# Side-chain edits at a nanobody interface with Pseudomonas profilin

The surface of Pseudomonas profilin covered by the binder brought together the two ends of the target chain, along with nearby loops and a short stretch of strand. It offered a mixture of exposed aromatic rings, acidic side chains and accessible backbone. The binder was a nanobody (VHH) of 117 residues. All structures and binding effects described here were predicted by computation, and none was measured.

Target sequence: MNTWQSYVDLNLVGAGLEHAAILGYDGQVWACSAGFAPSLEEITVLHSLFDLPLSALRYGFILDRRKYFTLYVNAHGLLGRRGSRGCVCIKTPEELVIGVYNEELHGSKALKIVETFTDYLRILSF

Starting binder sequence: DVQLVESGGGVVQPGGSLRLSCVASGYTSSIQAMGWYRQAPGKEREKVAHITKYGTANYADSAKGRFTISRDESKNTVYLQMNSLRPEDTAAYYCRARTSRSAFHYWGQGTLVTVSS

Here is the predicted structure of the unmutated complex.
Amino acid sequence: MNTWQSYVDLNLVGAGLEHAAILGYDGQVWACSAGFAPSLEEITVLHSLFDLPLSALRYGFILDRRKYFTLYVNAHGLLGRRGSRGCVCIKTPEELVIGVYNEELHGSKALKIVETFTDYLRILSF
Amino acid sequence: DVQLVESGGGVVQPGGSLRLSCVASGYTSSIQAMGWYRQAPGKEREKVAHITKYGTANYADSAKGRFTISRDESKNTVYLQMNSLRPEDTAAYYCRARTSRSAFHYWGQGTLVTVSS
């Protein structure tokens, strides 16, 4: 029960996110919810935006062919919005975690779900 | 699942060198990083170094300049070259691995390093 996929299914999607993914920094998808398929190009751009906050705020970003407006960005977190829907992207030392929420979940709760999980991951890191 | 076996420990005089090996077996294609930890008697286990599958190495302050971590991808083996050994390096040395399938870290059984006259 400690697979990356079980964390996506139980701790992220099971907690209320519409979709979720856990990625290595090389853009490799370690686990992903069904129906969510961000491309390597999209992931590569997303990774760069943590170090380019003005570009993130100006241009937004794309995940799974959906355009998001950037609400907030720093070196570790990037929040996107697309109407009443959005995403939360948080870096740990070894992973990138993406959560996608729909109109049935507040963005603040989505943020807490992903933050709680990434805090746990930081305890597990090298 | 992944299994890790360490070797290369032994007794060496201060100033000497040892090379530790960690051989991985099982589902090794999932390995994302491997590293070394050590535990001296009565102390907590501490990180020494780790290396990613792409060759990026990271060292604890205590290891910098004296120890080198490296990998041989063809043999699923990670090495720790330890130079200029000191009595405080005496410990059990453990291999640790992380995979793309499990957040759980895998541990080896350990190999003993004793640095003494």

Residues are numbered sequentially along each chain, without an antibody numbering scheme. In the starting model, binder A33, Y37, H50, R96, R98 and H105 gathered around the target's last residue, F126. Binder K53 and Y54 met target D26, while binder Q32 and S100 lay against target W30. CDR3 ran along the target's N-terminal segment, and its R98 formed salt bridges with target E94 and E95. Each trial was built on, and compared with, the best design up to that point, called the baseline.

## The C-terminal phenylalanine

Trial 1 made the edit H50F in CDR2, which was predicted to decrease the binder's affinity for the target. The histidine had packed against target F126, whereas the variant could not be placed on the target with confidence. Phenylalanine keeps an aromatic ring but is larger and cannot form side-chain hydrogen bonds, so the site may have needed the size or polarity of histidine. The starting design remained the baseline.

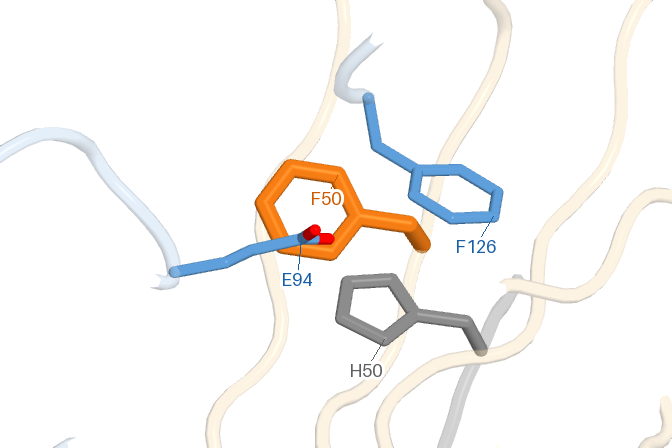
Binder edit H50F beside target E94 and F126, with the old side chain in gray, the new one in orange and target residues in blue. Here and below, any dashes link polar atoms that lie close in one sampled model; a bond that most other predictions lack is treated as absent in the text.

Trial 2 combined A33L, Y54T and R96Y, and their predicted effect on binding was a reduction. Binder A33 in CDR1 and R96 in CDR3 had both touched target F126, and Y54 in CDR2 had packed on and hydrogen-bonded to target D26. No reliable pose emerged. Bulkier groups may have crowded F126, or threonine may have been too short to reach D26, but the effects could not be separated. All three edits were dropped.

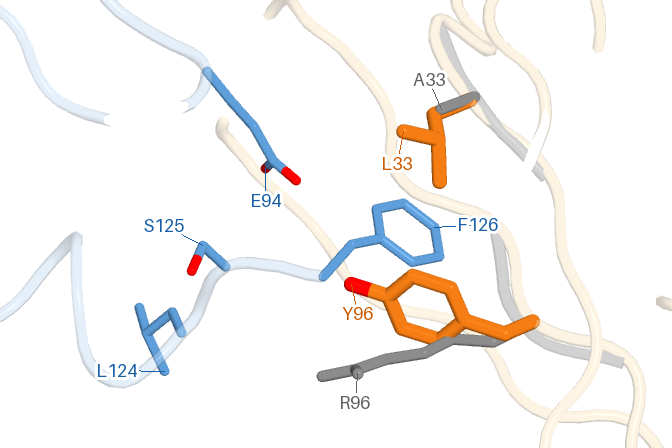
R96Y and A33L near target E94, L124, S125 and F126, with the variant laid onto the earlier design's pose.

## The N-terminal segment and the binder's underlying strands

Trial 3 tested S102V in CDR3, and the predicted affinity improved. Serine had hydrogen-bonded to the backbone of target N2. Valine instead packed against target M1 and T3 and made a backbone hydrogen bond with W4. Elsewhere, binder R98 gained a hydrogen bond to the backbone of target L124, and binder F104 lost its packing on N2. A small, branched, nonpolar side chain apparently seated this loop better than a hydroxyl did. S102V entered the baseline.

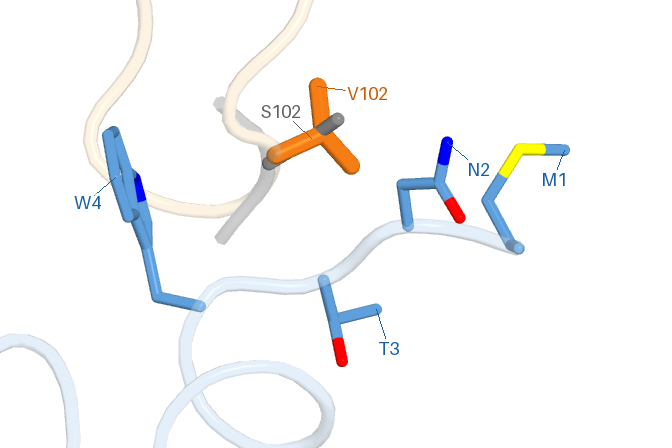
S102V against target M1, N2, T3 and W4.

In trial 4, with G35V and A97G, the modelled complex appeared much less stable than the baseline. Binder G35 in CDR1 and A97 in CDR3 had only grazed target F126, and the variant's position on the target was uncertain. Such marginal contacts did not explain so large a loss. Added bulk at 35 or added flexibility at 97 may have disturbed the binder's own structure. Neither edit was kept.

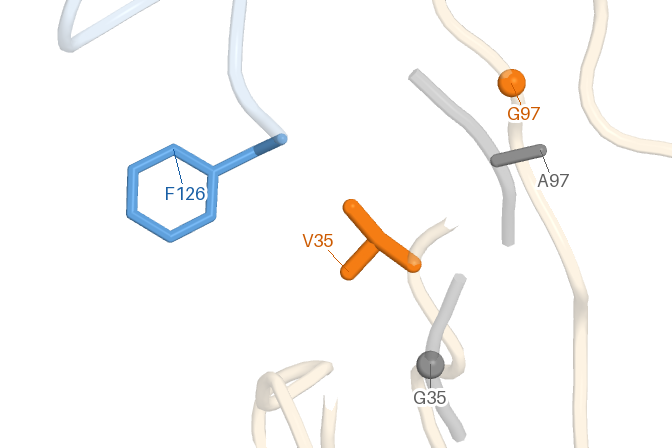
G35V and A97G near target F126.

## The tryptophans W4 and W30

Trial 5 paired Q32S with R101F, a change predicted to lower affinity sharply. Binder Q32 in CDR1 had rested on target W30, and R101 in CDR3 had shared a backbone-to-backbone hydrogen bond with target W4. The variant had no dependable binding mode. Serine may have fallen short of W30. Phenylalanine could in principle retain a backbone bond, so any harm from it was probably indirect. The baseline was unchanged.

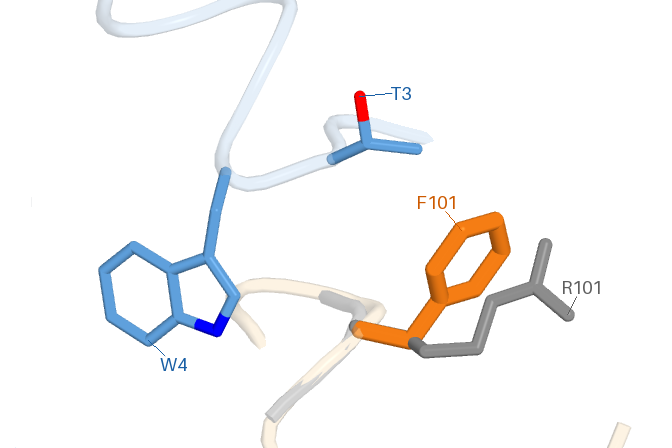
R101F beside target T3 and W4.

In trial 6, the computed effect of Q32I with S100R was a large reduction in binding. Both original binder residues had packed on target W30, and after the edits the complex could not be modelled with confidence. Isoleucine branches close to the backbone and arginine is far longer than serine, so either might have fitted poorly beside the indole ring. The pair was discarded.

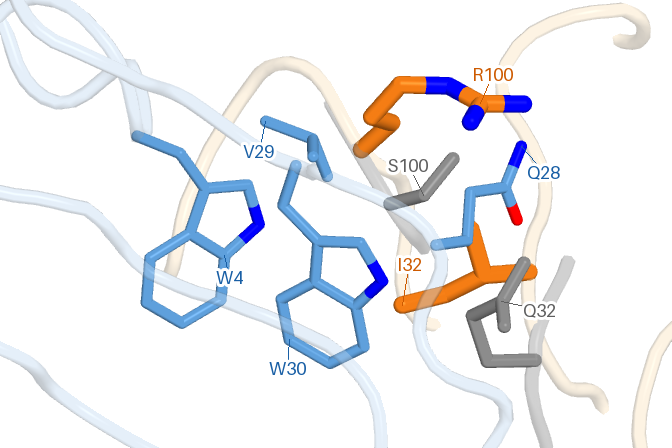
S100R and Q32I near target W4, Q28, V29 and W30.

For the S100N and F104E variant of trial 7, the predicted affinity rose. Binder N100 kept the packing on target W30 and added a backbone hydrogen bond with W4. Binder F104 had lain against target M1, whereas glutamate found no steady partner. The pose shifted: binder Q32, A33 and T52 came onto target Y25, while Q32 left W30, and A33 and H50 left F126. The gain could have reflected the compact amide, the removal of a greasy ring or the new placement. Both CDR3 edits were carried forward.

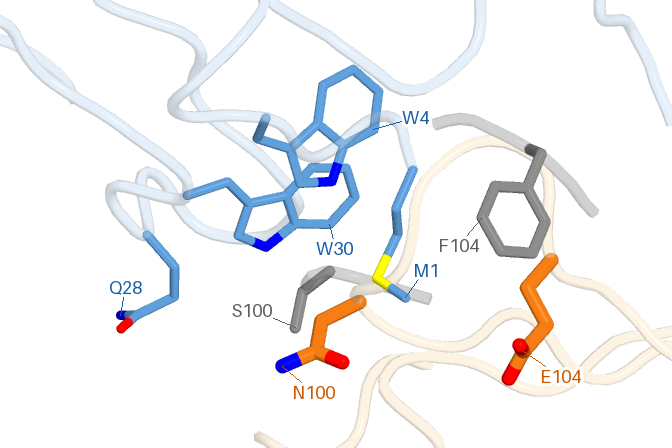
S100N and F104E with target M1, W4, Q28 and W30.

## The surface around Y25 and W30

Trial 8 introduced Q32L and H50M, and the predicted complex was far less stable than the baseline. Binder Q32 had been packing on target Y25, which H50 only brushed. No trustworthy pose was obtained. Both edits replaced polar groups with nonpolar ones, suggesting that hydrophobicity alone was not enough beside this aromatic surface. Neither was retained.

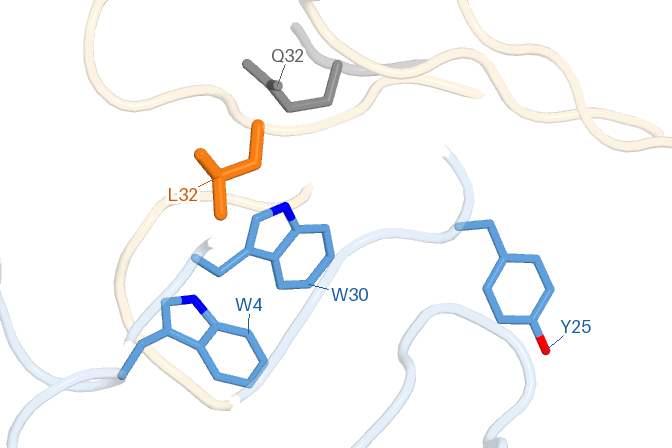
Q32L near target W4, Y25 and W30.

Trial 9 joined R96Y to N100V, which was expected from the computation to weaken binding greatly. Binder R96 had formed a salt bridge with target E94 and packed on F126, while N100 had engaged target W4 and W30. The variant's placement was unresolved. Tyrosine could not supply the charge for the salt bridge, and valine changed the shape and polarity presented to W30; either might have been responsible. The baseline stood.

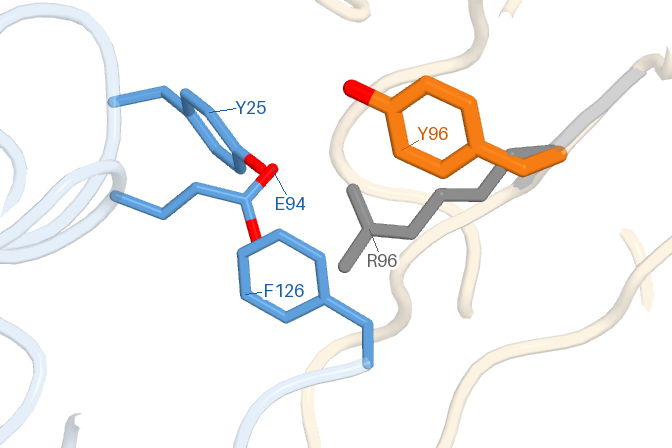
R96Y near target Y25, E94 and F126, with the variant laid onto the earlier design's pose.

Trial 10 made the single CDR1 edit M34I, and its predicted effect on binding was a steep reduction. The methionine had no steady contact with the target, yet the variant lacked a convincing pose. Contacts therefore offered no explanation. This position usually faces the core of a nanobody, where a branched side chain could alter how CDR1 is presented. The variant was set aside.

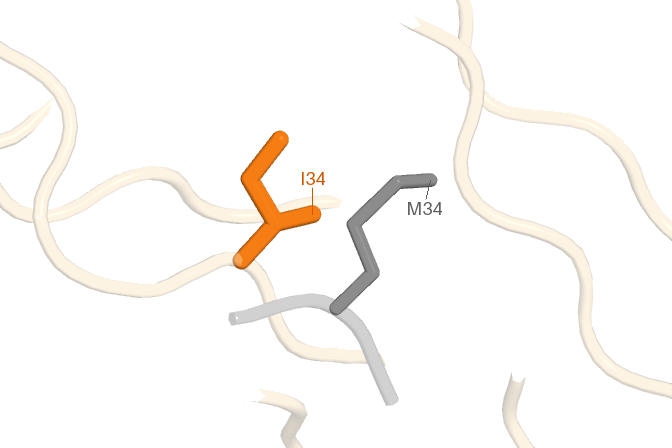
M34I in the binder, with no target residue close enough to be drawn.

For trial 11, which combined A33Q with M34I, the predicted affinity improved greatly. Binder A33 had packed on target Y25, whereas the longer glutamine hydrogen-bonded to target Q28 and packed on W30. I34 still made no steady target contact. In the shifted pose, binder Q32 returned from Y25 to W30, H50 hydrogen-bonded to target D26 and N58 packed against it, while T52 lost its contacts with Y25 and D26. Comparison with trial 10 showed that A33Q made the difference when I34 was present, although it was never tested with methionine. Both edits joined the baseline.

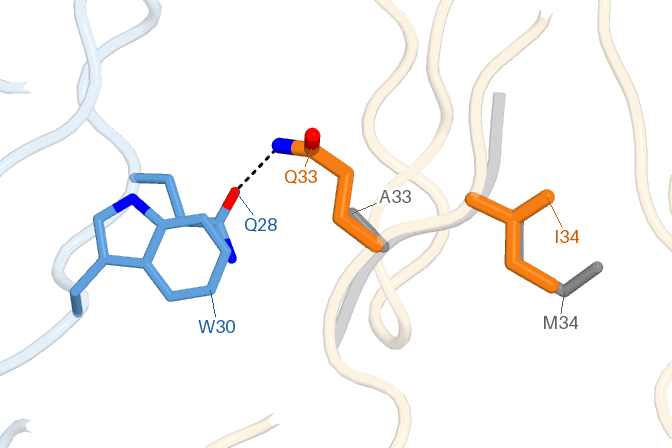
A33Q and M34I near target Q28 and W30, with the old binder laid onto the new pose.

## The terminal helices and the W30 contact

In trial 12, carrying A103P in CDR3, the modelled complex appeared much less stable than the baseline. Alanine had packed on target L124, whereas proline packed on target W4 and Y7. The pose moved, bringing binder Q33 onto target E94 and F126, and binder Y37 onto F126. Q33 thereby lost Q28 and W30, and binder H50 lost its hydrogen bond to D26. Proline's ring seemed to fit the aromatic pair, but perhaps at the cost of a placement that suited the rest of this binder. The variant was not adopted.

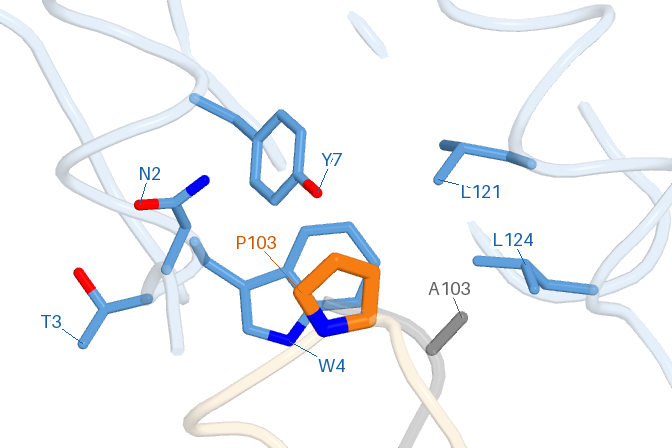
A103P among target N2, T3, W4, Y7, L121 and L124.

Trial 13 tested Q32T alone, a change predicted to decrease affinity substantially. The binder's glutamine had packed on target W30, and the threonine variant could not be confidently positioned. Together with the earlier variants containing serine, isoleucine or leucine here, this suggested a need for both reach and a polar tip, although only threonine was tested in isolation. Q32 stayed.

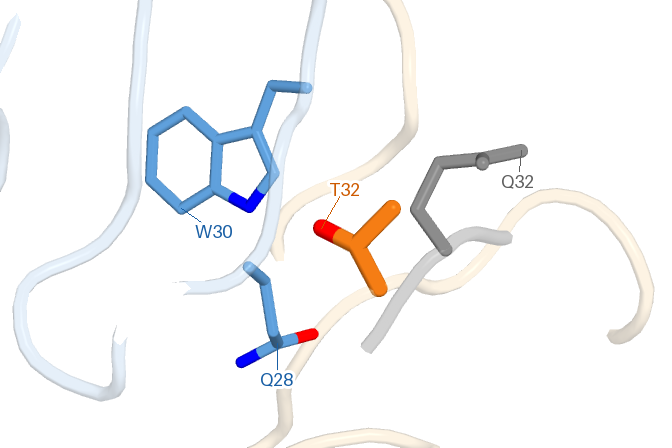
Q32T beside target Q28 and W30.

Trial 14 brought together Q33V, A103P and H105P, and the predicted effect on binding was an improvement. Binder residue 33 exchanged target Q28 and W30 for packing on F126, and residue 103 again moved from L124 to W4 and Y7. P105, like the histidine before it, made only glancing contact near target L124. As the pose shifted, binder Y37, K47 and H50 closed around F126. Binder H50 and N58 lost their contacts with D26, and R96 lost its salt bridge with E94.

Since A103P alone had been unfavorable, its value depended on one or both companions. Valine plausibly suited the F126 ring better than glutamine had in trial 12, but a contribution from P105 could not be excluded. All three edits entered the baseline.

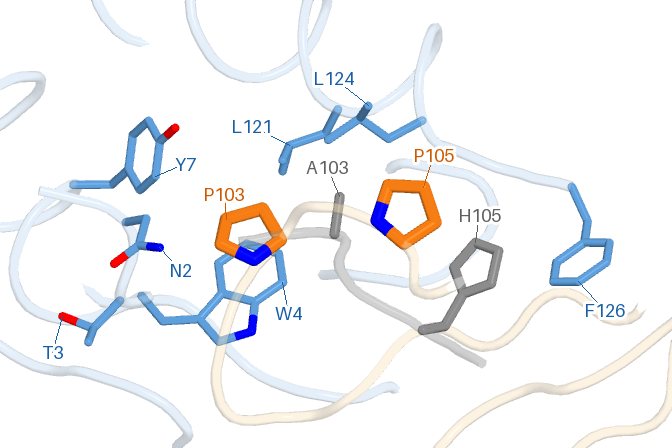
A103P and H105P with target N2, T3, W4, Y7, L121, L124 and F126.

For the Q32R, I34D and N100D variant of trial 15, the predicted affinity declined steeply. Binder Q32 and N100 had both packed on target W30, and I34 had lain just within reach of F126. No credible pose was found. The edits placed charges beside a tryptophan and at a probably buried binder position, either of which could be costly. None was kept.

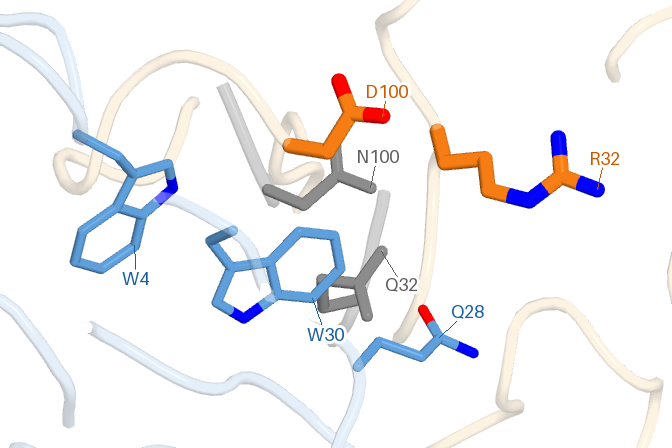
N100D and Q32R near target W4, Q28 and W30.

In trial 16, with R96H, P103L and E104K, the predicted complex appeared far less stable than the baseline. Binder R96 had packed on target F126 and hydrogen-bonded to the backbone of L124, whereas histidine only packed on E94. Binder E104 had by now formed hydrogen bonds with target Y7 and Y120, while lysine merely skimmed L124. L103 kept proline's packing on W4 and Y7, extended it to target N2, T3, Y120, L121 and L124, and formed a backbone hydrogen bond with N2.

The pose also shifted. Binder V33 moved to target W30 and E94, Q32 bonded to Q28, and V33, K47 and H50 all left F126. The broader packing of leucine apparently did not offset the losses elsewhere, and the edits were dropped.

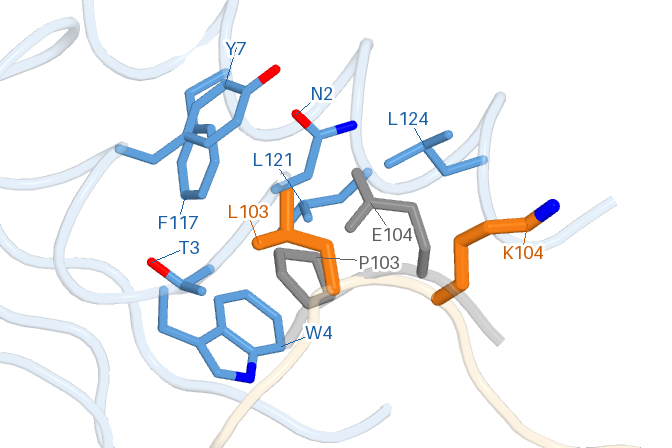
P103L and E104K with target N2, T3, W4, Y7, F117, L121 and L124.

## The complete interface

The best design was that of trial 14, which differed from the start by A33V, M34I, S100N, S102V, A103P, F104E and H105P. It was predicted to bind far better than the starting design, and its interface was modelled with confidence.

Final binder sequence: DVQLVESGGGVVQPGGSLRLSCVASGYTSSIQVIGWYRQAPGKEREKVAHITKYGTANYADSAKGRFTISRDESKNTVYLQMNSLRPEDTAAYYCRARTNRVPEPYWGQGTLVTVSS

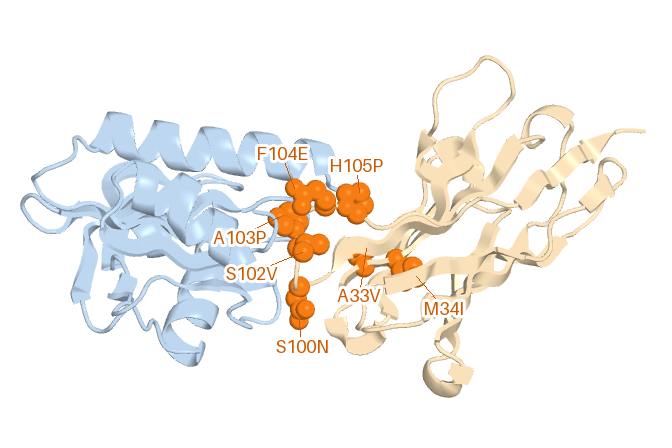
The whole final complex, with the target in pale blue, the binder in pale orange and side chains that differ from the start as orange spheres.

The predictions favored enclosing target F126 with a small nonpolar residue at binder 33, together with Y37, K47, H50 and R96. The long basic side chains K47 and R96 also hydrogen-bonded to the target's C-terminal backbone. The acidic loops were met by complementary groups: binder R98 paired with target E94 and E95, and binder K53 and Y54 with D26.

At target W30, the models favored neutral amides, glutamine at binder 32 and asparagine at 100. Along the N-terminal segment, they favored backbone hydrogen bonds to target W4 from binder 99, 101 and 102, with a small nonpolar side chain at 102. Proline at 103 packed on target W4 and Y7, and glutamate at 104 accepted hydrogen bonds from Y7 and Y120.

The predictions argued against replacing binder Q32, H50 or R96, and against charged residues beside W30, although much of that evidence came from combined edits. They also cautioned against transferring edits singly: M34I and A103P were each predicted to weaken binding alone, and were favored only with partners, in variants whose pose had shifted.